User: The target is a cysteine-rich CPCC domain-containing protein from Gammaproteobacteria.

Target sequence: MVKDNKIMDRFVSMEKHGCPICGYSDITVLDDFNLTTYEICECCGSESGVEYDQYSTPEAITKVRNEWVVEKRCEWWGDKSSIPKDWVPYSQMKSAGIKVPNRD

Starting minibinder: GSKKRRREEKRLLREERMEFIEAFAEALKDASEEEVIEIVREMLKNAKGKTAIKFLMHVFIKVIASKYGPDVAKELRAEIKEMMRKLARRLQ

Modelled complex:
């Protein structure tokens, strides 16, 4: 029941706050109309409405995340001065409820 | 360097996109409902690729919200989504 409800929520309504790719919290990715905001995540550089949208499947989200994790090695996309103190990308993803794949 | 330049270019493109959406919604705020729907339908027919179609869906919903208020746009969101699904199948 809880598992089924969580799956339906992910397909029906992506969370409006927080980056779905990397878990960075200071971003709004869907507006009040459930439309992509085109905000660019300062952490991973993914843009709501470009790299993903409100219809993206979990598999599509995971693909974008793997590109950031594997190819870009979790590099902070934005200005280096904006990196939060003691920032650890895997801790950020875990705190956001993102199940981080082991190094596949 | 090239990373800083690409970052600045992405930010500029996003700003231009948002400015276009707001200007387009403002330009159509006084058009009739039928005129807005037909203009958006014609733009969707000429759109190339999924990114262009998603951008136009965003524009359309913002225009409806500008004309009729956010509650009406939210009510029409499902109808707009279904129209986009039909057009996406046609373009594939």

All structures and effects discussed here are computed, and none has been confirmed by experiment.

What does the replacement R7Q do in the binder's first helix?

Reply: The modelled interface is essentially unchanged. R7 lies against target W77 and G78, hydrogen bonds to the W77 backbone and forms a salt bridge with target D79. Glutamine keeps all but the salt bridge, which suggests that this charge pair is dispensable. The starting sequence remains the best design so far.

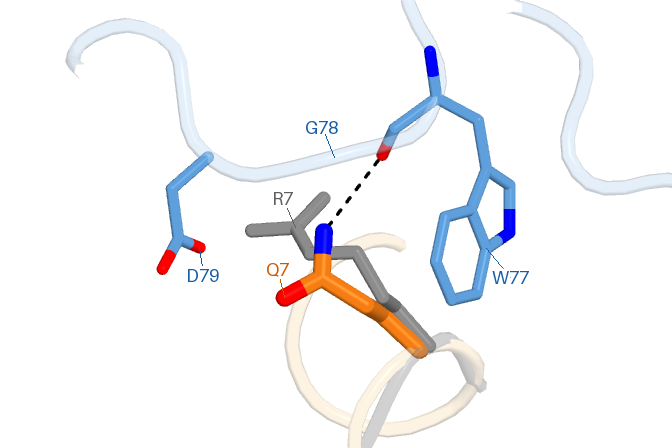
R7Q beside target W77, G78 and D79, with the old side chain gray, the new one orange and the target's residues blue. Throughout, dashed lines are the polar contacts of just the one model drawn; the text follows the consensus of the predictions, so the two can differ.

User: What about R17V, further along that helix?

Reply: This mutant ranks far worse and is dropped. R17 rests against target Y38 and pairs with target E47. With valine, the binder cannot be placed reliably, so its new contacts are unknown. A short, uncharged side chain probably cannot stand in for arginine's reach and positive charge.

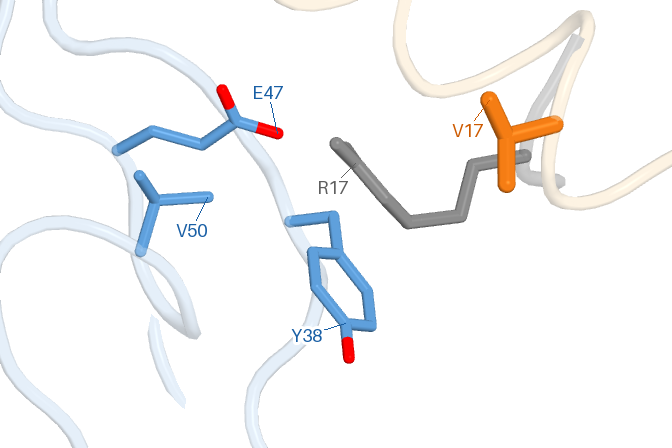
R17V laid onto the earlier design's pose, with target Y38, E47 and V50.

User: How does K81I in helix 4 fare?

Reply: It is computed to be favorable, and becomes the best design so far. K81 leans on target Y55, whereas isoleucine only grazes it. Elsewhere, binder F55 picks up a contact with target Y38. An uncharged side chain may suit these aromatic surroundings, but the local contacts do not explain the gain.

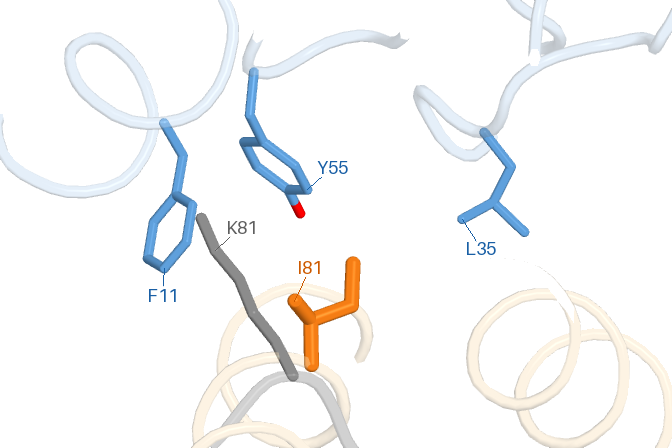
K81I with target F11, L35 and Y55.

User: And if R77A is added, one turn back along helix 4?

Reply: The modelled interface improves, so R77A is kept alongside K81I. Binder R77 touches target F33 and hydrogen bonds to its backbone; alanine gives up the bond but still meets the residue. Binder K54 gains a hydrogen bond to the backbone of target G49, while binder F55 leaves Y38. A small nonpolar group may let the helix settle more comfortably against F33.

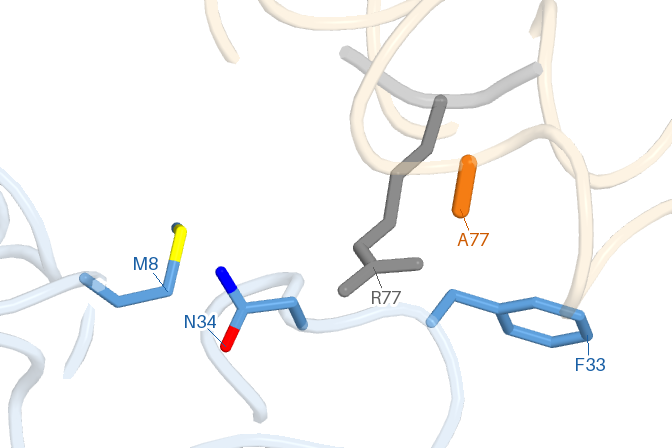
R77A with target M8, F33 and N34.

User: What happens with I21F in helix 1 and I61L in helix 3 together?

Reply: The mutant is expected to be a weaker binder, and neither replacement is kept. F21 makes fuller contact with target Y38 than I21 does. However, I61 touches both F33 and L35 of the target, and leucine reaches only L35. Binder A77 also loses F33, and binder K54 its bond to G49. Looser packing around F33 is a plausible cause, though the two replacements cannot be judged separately.

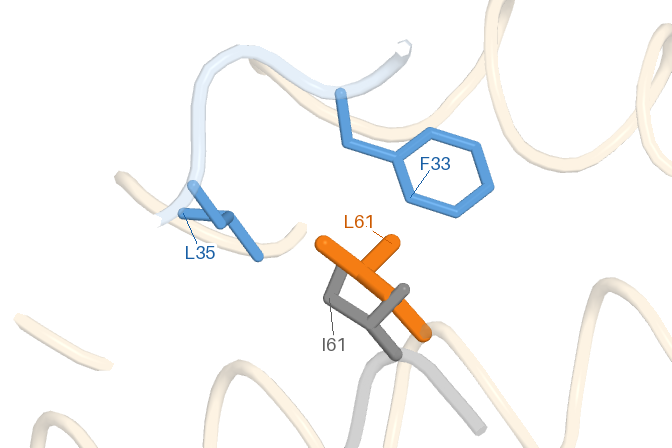
I61L with target F33 and L35.

User: What is the effect of K74P in helix 4?

Reply: It ranks worse than the best design so far and is set aside. K74 lies along target D32 and F33 and forms a salt bridge with D32. Proline holds no lasting contact, and binder I81 and R85 both come away from target Y55. Since proline lacks a backbone NH, it may distort the helix as well as removing the lysine's contacts.

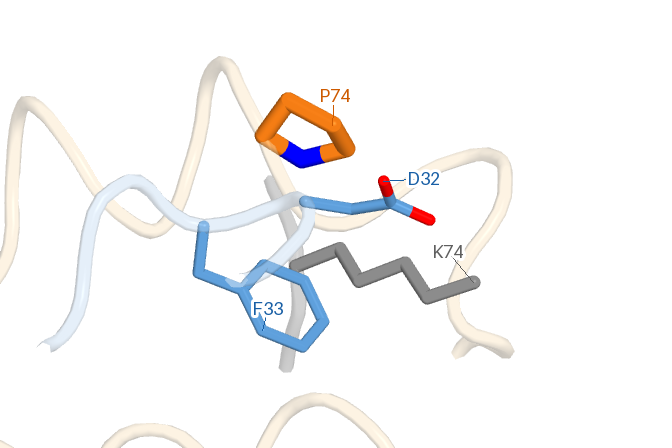
K74P with target D32 and F33.

User: How about combining K10E and I21Y in helix 1?

Reply: The modelled interface deteriorates sharply, and the pair is discarded. K10 sits among target I40, E47 and W77, hydrogen bonds to the G45 backbone and pairs with E51, whereas I21 merely brushes target Y38. The mutant has no dependable predicted arrangement. Glutamate would probably be repelled by this acidic site, but a contribution from Y21 cannot be excluded.

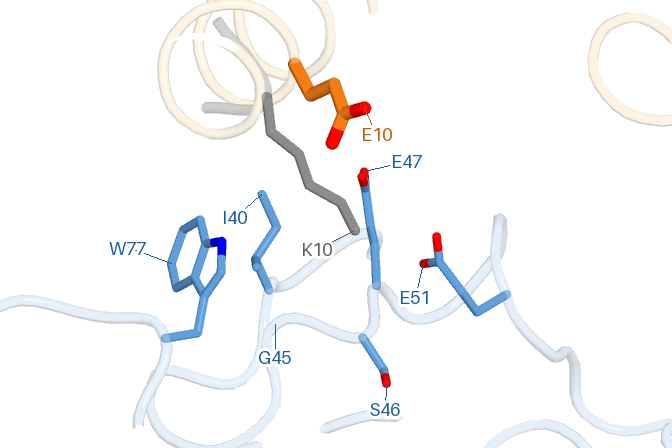
K10E with target I40, G45, E47, E51 and W77.

User: What do H58T in helix 3 and K74Y in helix 4 do together?

Reply: They are computed to be strongly unfavorable and are not carried forward. H58 contacts target L35 and Y38 and hydrogen bonds to the T36 backbone; threonine retains only Y38. Y74 meets target N5 in place of D32 and F33, and binder I61 and A73 lose F33 too. Binder K62 gains contacts with target D31 and L35, apparently too little to compensate. Either replacement could be responsible.

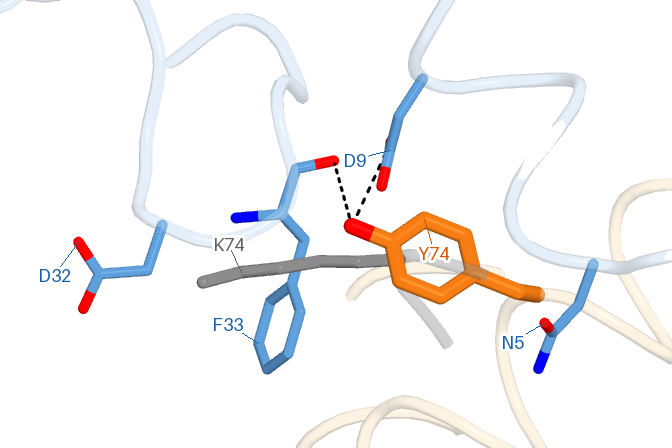
K74Y with target N5, D9, D32 and F33, the old binder laid onto the new pose.

User: And R11Y in helix 1?

Reply: It ranks about the same, so the best design so far stays as it is. R11 forms a salt bridge with target E42 and rests on target W77. Tyrosine keeps W77, adds target I40 and hydrogen bonds to E42, while binder R7 loses its salt bridge with D79. The added packing and hydrogen bond may offset the missing charge pairs.

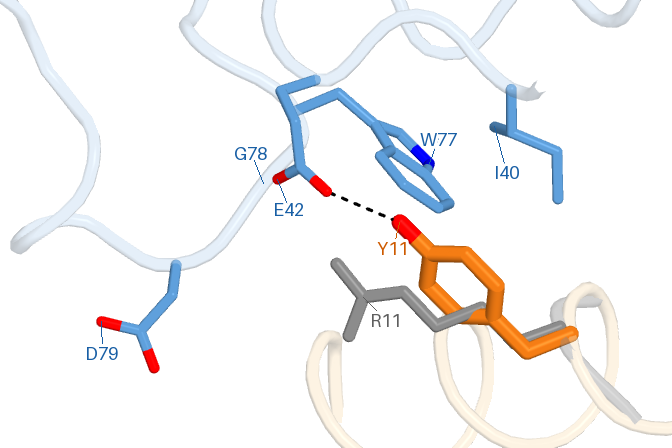
R11Y with target I40, E42, W77 and D79.

User: What comes of R17Y paired with R85Q in helix 4?

Reply: This mutant is expected to be a much weaker binder and is dropped. R17 normally engages target Y38 and E47, and R85 lies against target Y55. The prediction yields no trustworthy placement once both are replaced. As with R17V, the charge facing E47 is gone, which suggests that bulk alone is insufficient, although R85Q may share the blame.

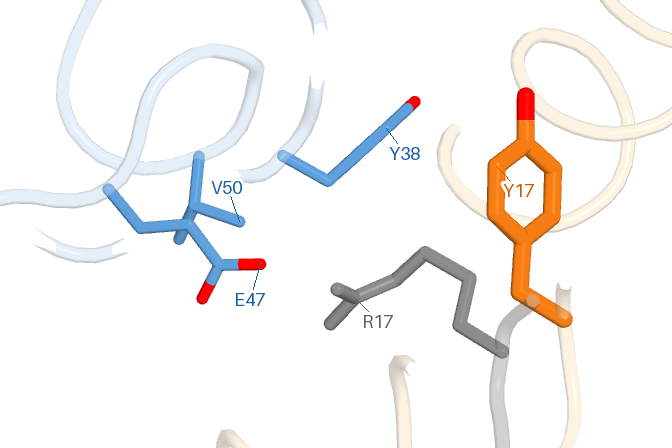
R17Y with target Y38, E47 and V50.

User: What if the binder's position 77 becomes glutamate, A77E?

Reply: The modelled interaction gets much weaker, so alanine stays. A77 sits against target F33, whereas glutamate hydrogen bonds to target Y55 in a shifted pose. Binder I61 also loses F33, and binder K54 loses its G49 bond and its packing against target D53. Alanine outranks both arginine and glutamate, suggesting that this spot suits a small, uncharged side chain.

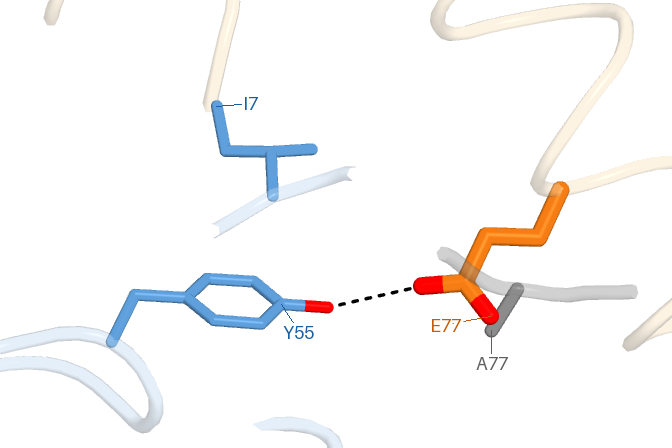
A77E with target I7 and Y55, the old binder laid onto the new pose.

User: How does H58Y do?

Reply: It ranks far worse, and histidine is retained. Tyrosine still touches target L35 and Y38 and lies against T36, but it lacks histidine's hydrogen bond to the T36 backbone. Binder K54 loses its bond to target G49 as well. The larger ring seems unable to make up for a well-placed polar contact.

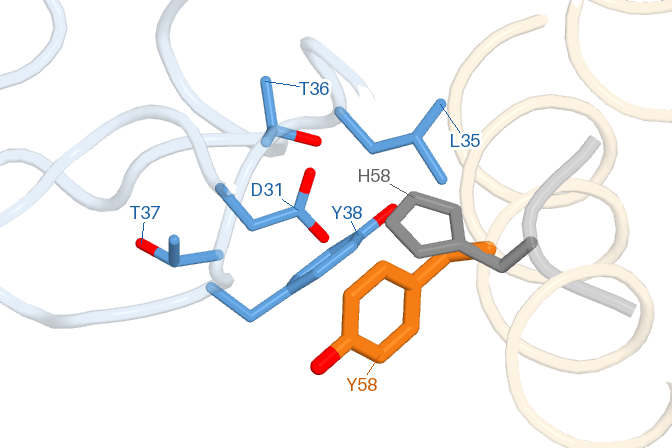
H58Y with target D31, L35, T36, T37 and Y38.

User: What about K10A together with R85V?

Reply: The pair is computed to be highly unfavorable and is left behind. A10 only skims target I40 and W77, losing the lysine's contacts with G45, E47 and E51. V85 still meets target Y55, as arginine does. The contacts point to position 10 as the likelier cause, consistent with the K10E mutant, though neither mutant changes K10 alone.

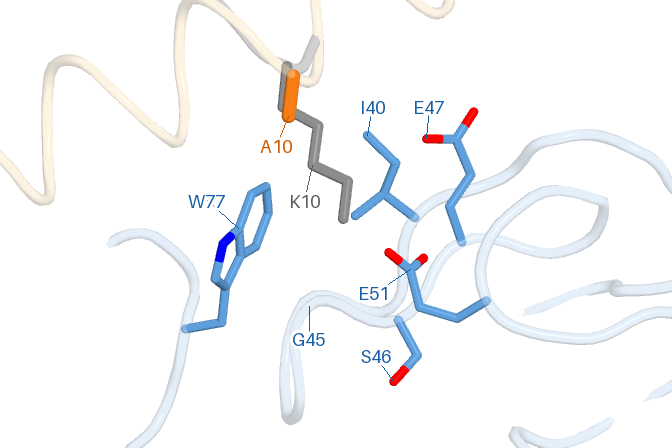
K10A with target I40, G45, E47, E51 and W77.

User: What happens with P70F and A78G, both in helix 4?

Reply: The modelled interaction gets stronger, and this becomes the best design so far, with K81I and R77A retained. P70 hardly reaches target F33, whereas phenylalanine lies against both D32 and F33. Binder position 78 has no persistent target contact as alanine or glycine, and binder I81 loses target Y55. Fuller coverage of F33 is a plausible reason for the gain, but A78G could contribute indirectly.

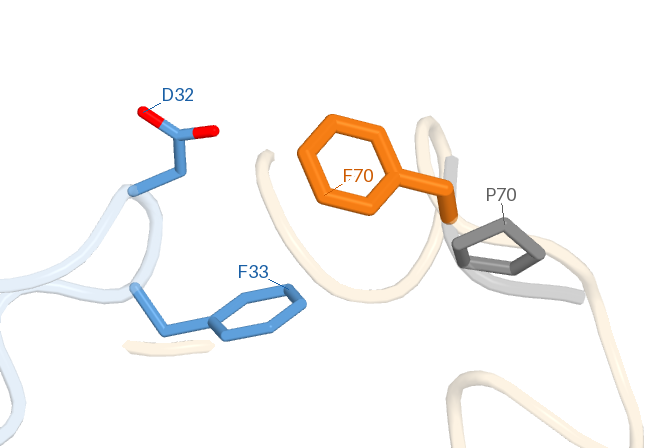
P70F with target D32 and F33.

User: What does H58N do in this design?

Reply: The modelled interface deteriorates greatly, so the replacement is rejected. Asparagine keeps target Y38 and hydrogen bonds to T36, but loses histidine's bond to the T36 backbone and its contact with L35. Binder A65 gains target F33 while binder A77 loses it. Threonine, tyrosine and asparagine all miss that backbone bond, suggesting that histidine's particular geometry matters.

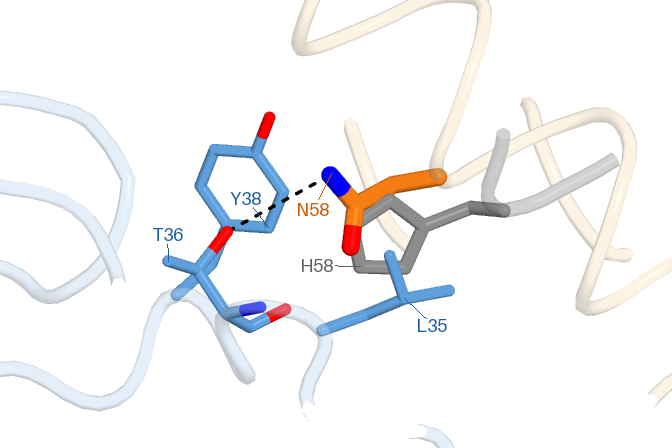
H58N with target L35, T36 and Y38.

User: And K74P, now that F70 and G78 are present?

Reply: It ranks far worse, and lysine stays. Here K74 lies against target D32 and F33 without a salt bridge, and proline again keeps neither contact. Binder F70 loses D32, while binder R14 and K54 lose their hydrogen bonds to the backbones of target T37 and G49. Both K74P mutants thus point to lost packing and perhaps a disturbed helix, more than to lost charge pairing.

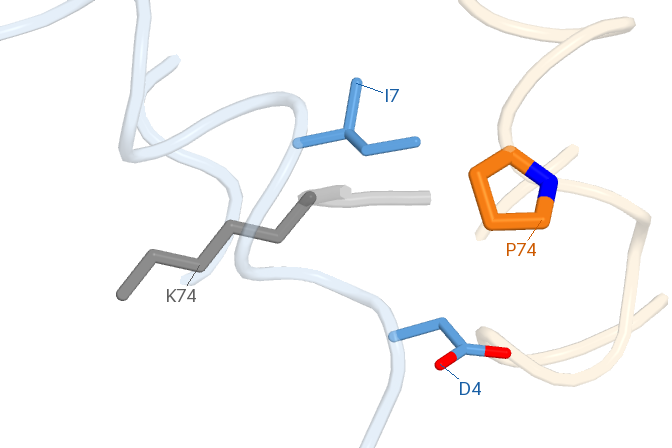
K74P with target D4 and I7, the old binder laid onto the new pose.

User: How does M57K in helix 3 fare?

Reply: It is expected to be a far weaker binder and is not adopted. M57 has only a glancing contact with target L35, and lysine has no consistent one. Binder A77 loses target F33, while binder I81 regains target Y55. These modest changes do not explain so large a drop; methionine may support the binder's own hydrophobic packing, where a charge would be costly.

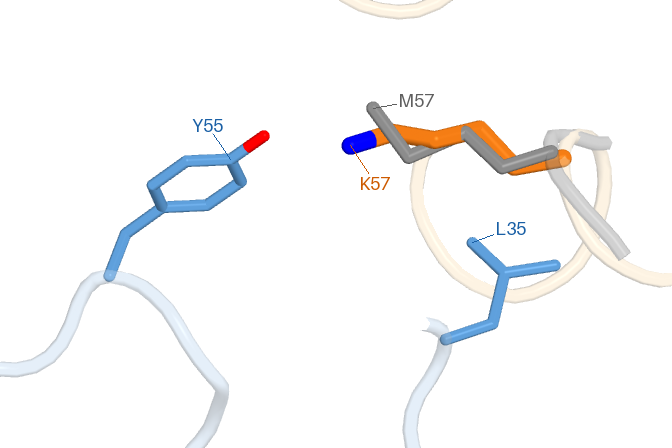
M57K with target L35 and Y55.

User: Which design is best overall?

Reply: The one carrying P70F, R77A, A78G and K81I. It ranks far better than the start, and its interface is predicted with confidence.

Its sequence is: GSKKRRREEKRLLREERMEFIEAFAEALKDASEEEVIEIVREMLKNAKGKTAIKFLMHVFIKVIASKYGFDVAKELAGEIIEMMRKLARRLQ

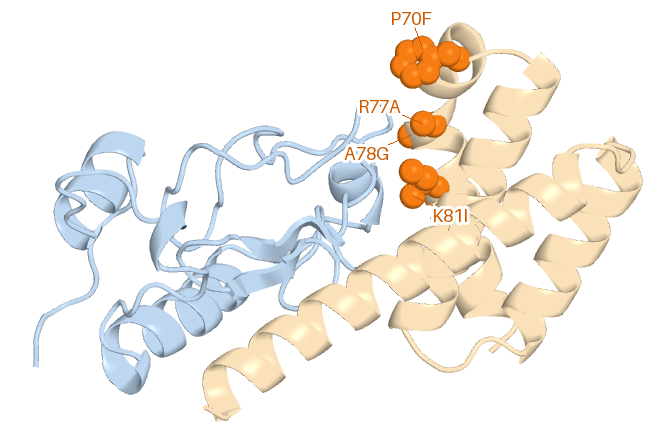
The whole final complex, with the target pale blue, the binder pale orange and the side chains that differ from the start as orange spheres.

User: What does this target want from a binder?

Reply: The predictions favor long, positively charged side chains on helix 1, facing the target's acidic and aromatic surface. Binder K10 reaches target G45, E47 and E51, and binder R17 spans Y38 and E47. Binder R14 bonds to the T37 and Y38 backbones, though it is never varied. Positions 7 and 11 are more forgiving, accepting glutamine and tyrosine respectively.

On helix 3, they favor histidine at 58, bonded to the backbone of target T36, and methionine over lysine at 57. Around target F33 and L35, they favor close, largely nonpolar packing from binder I61, F70, A73, a small A77, I81 and the long chain of K74, although F70 is only assessed together with G78.

They disfavor valine at 17, proline at 74, long charged side chains at 77, and every alternative tried at 58. Losing the positive charge at 10 also looks costly, though that evidence comes only from paired replacements.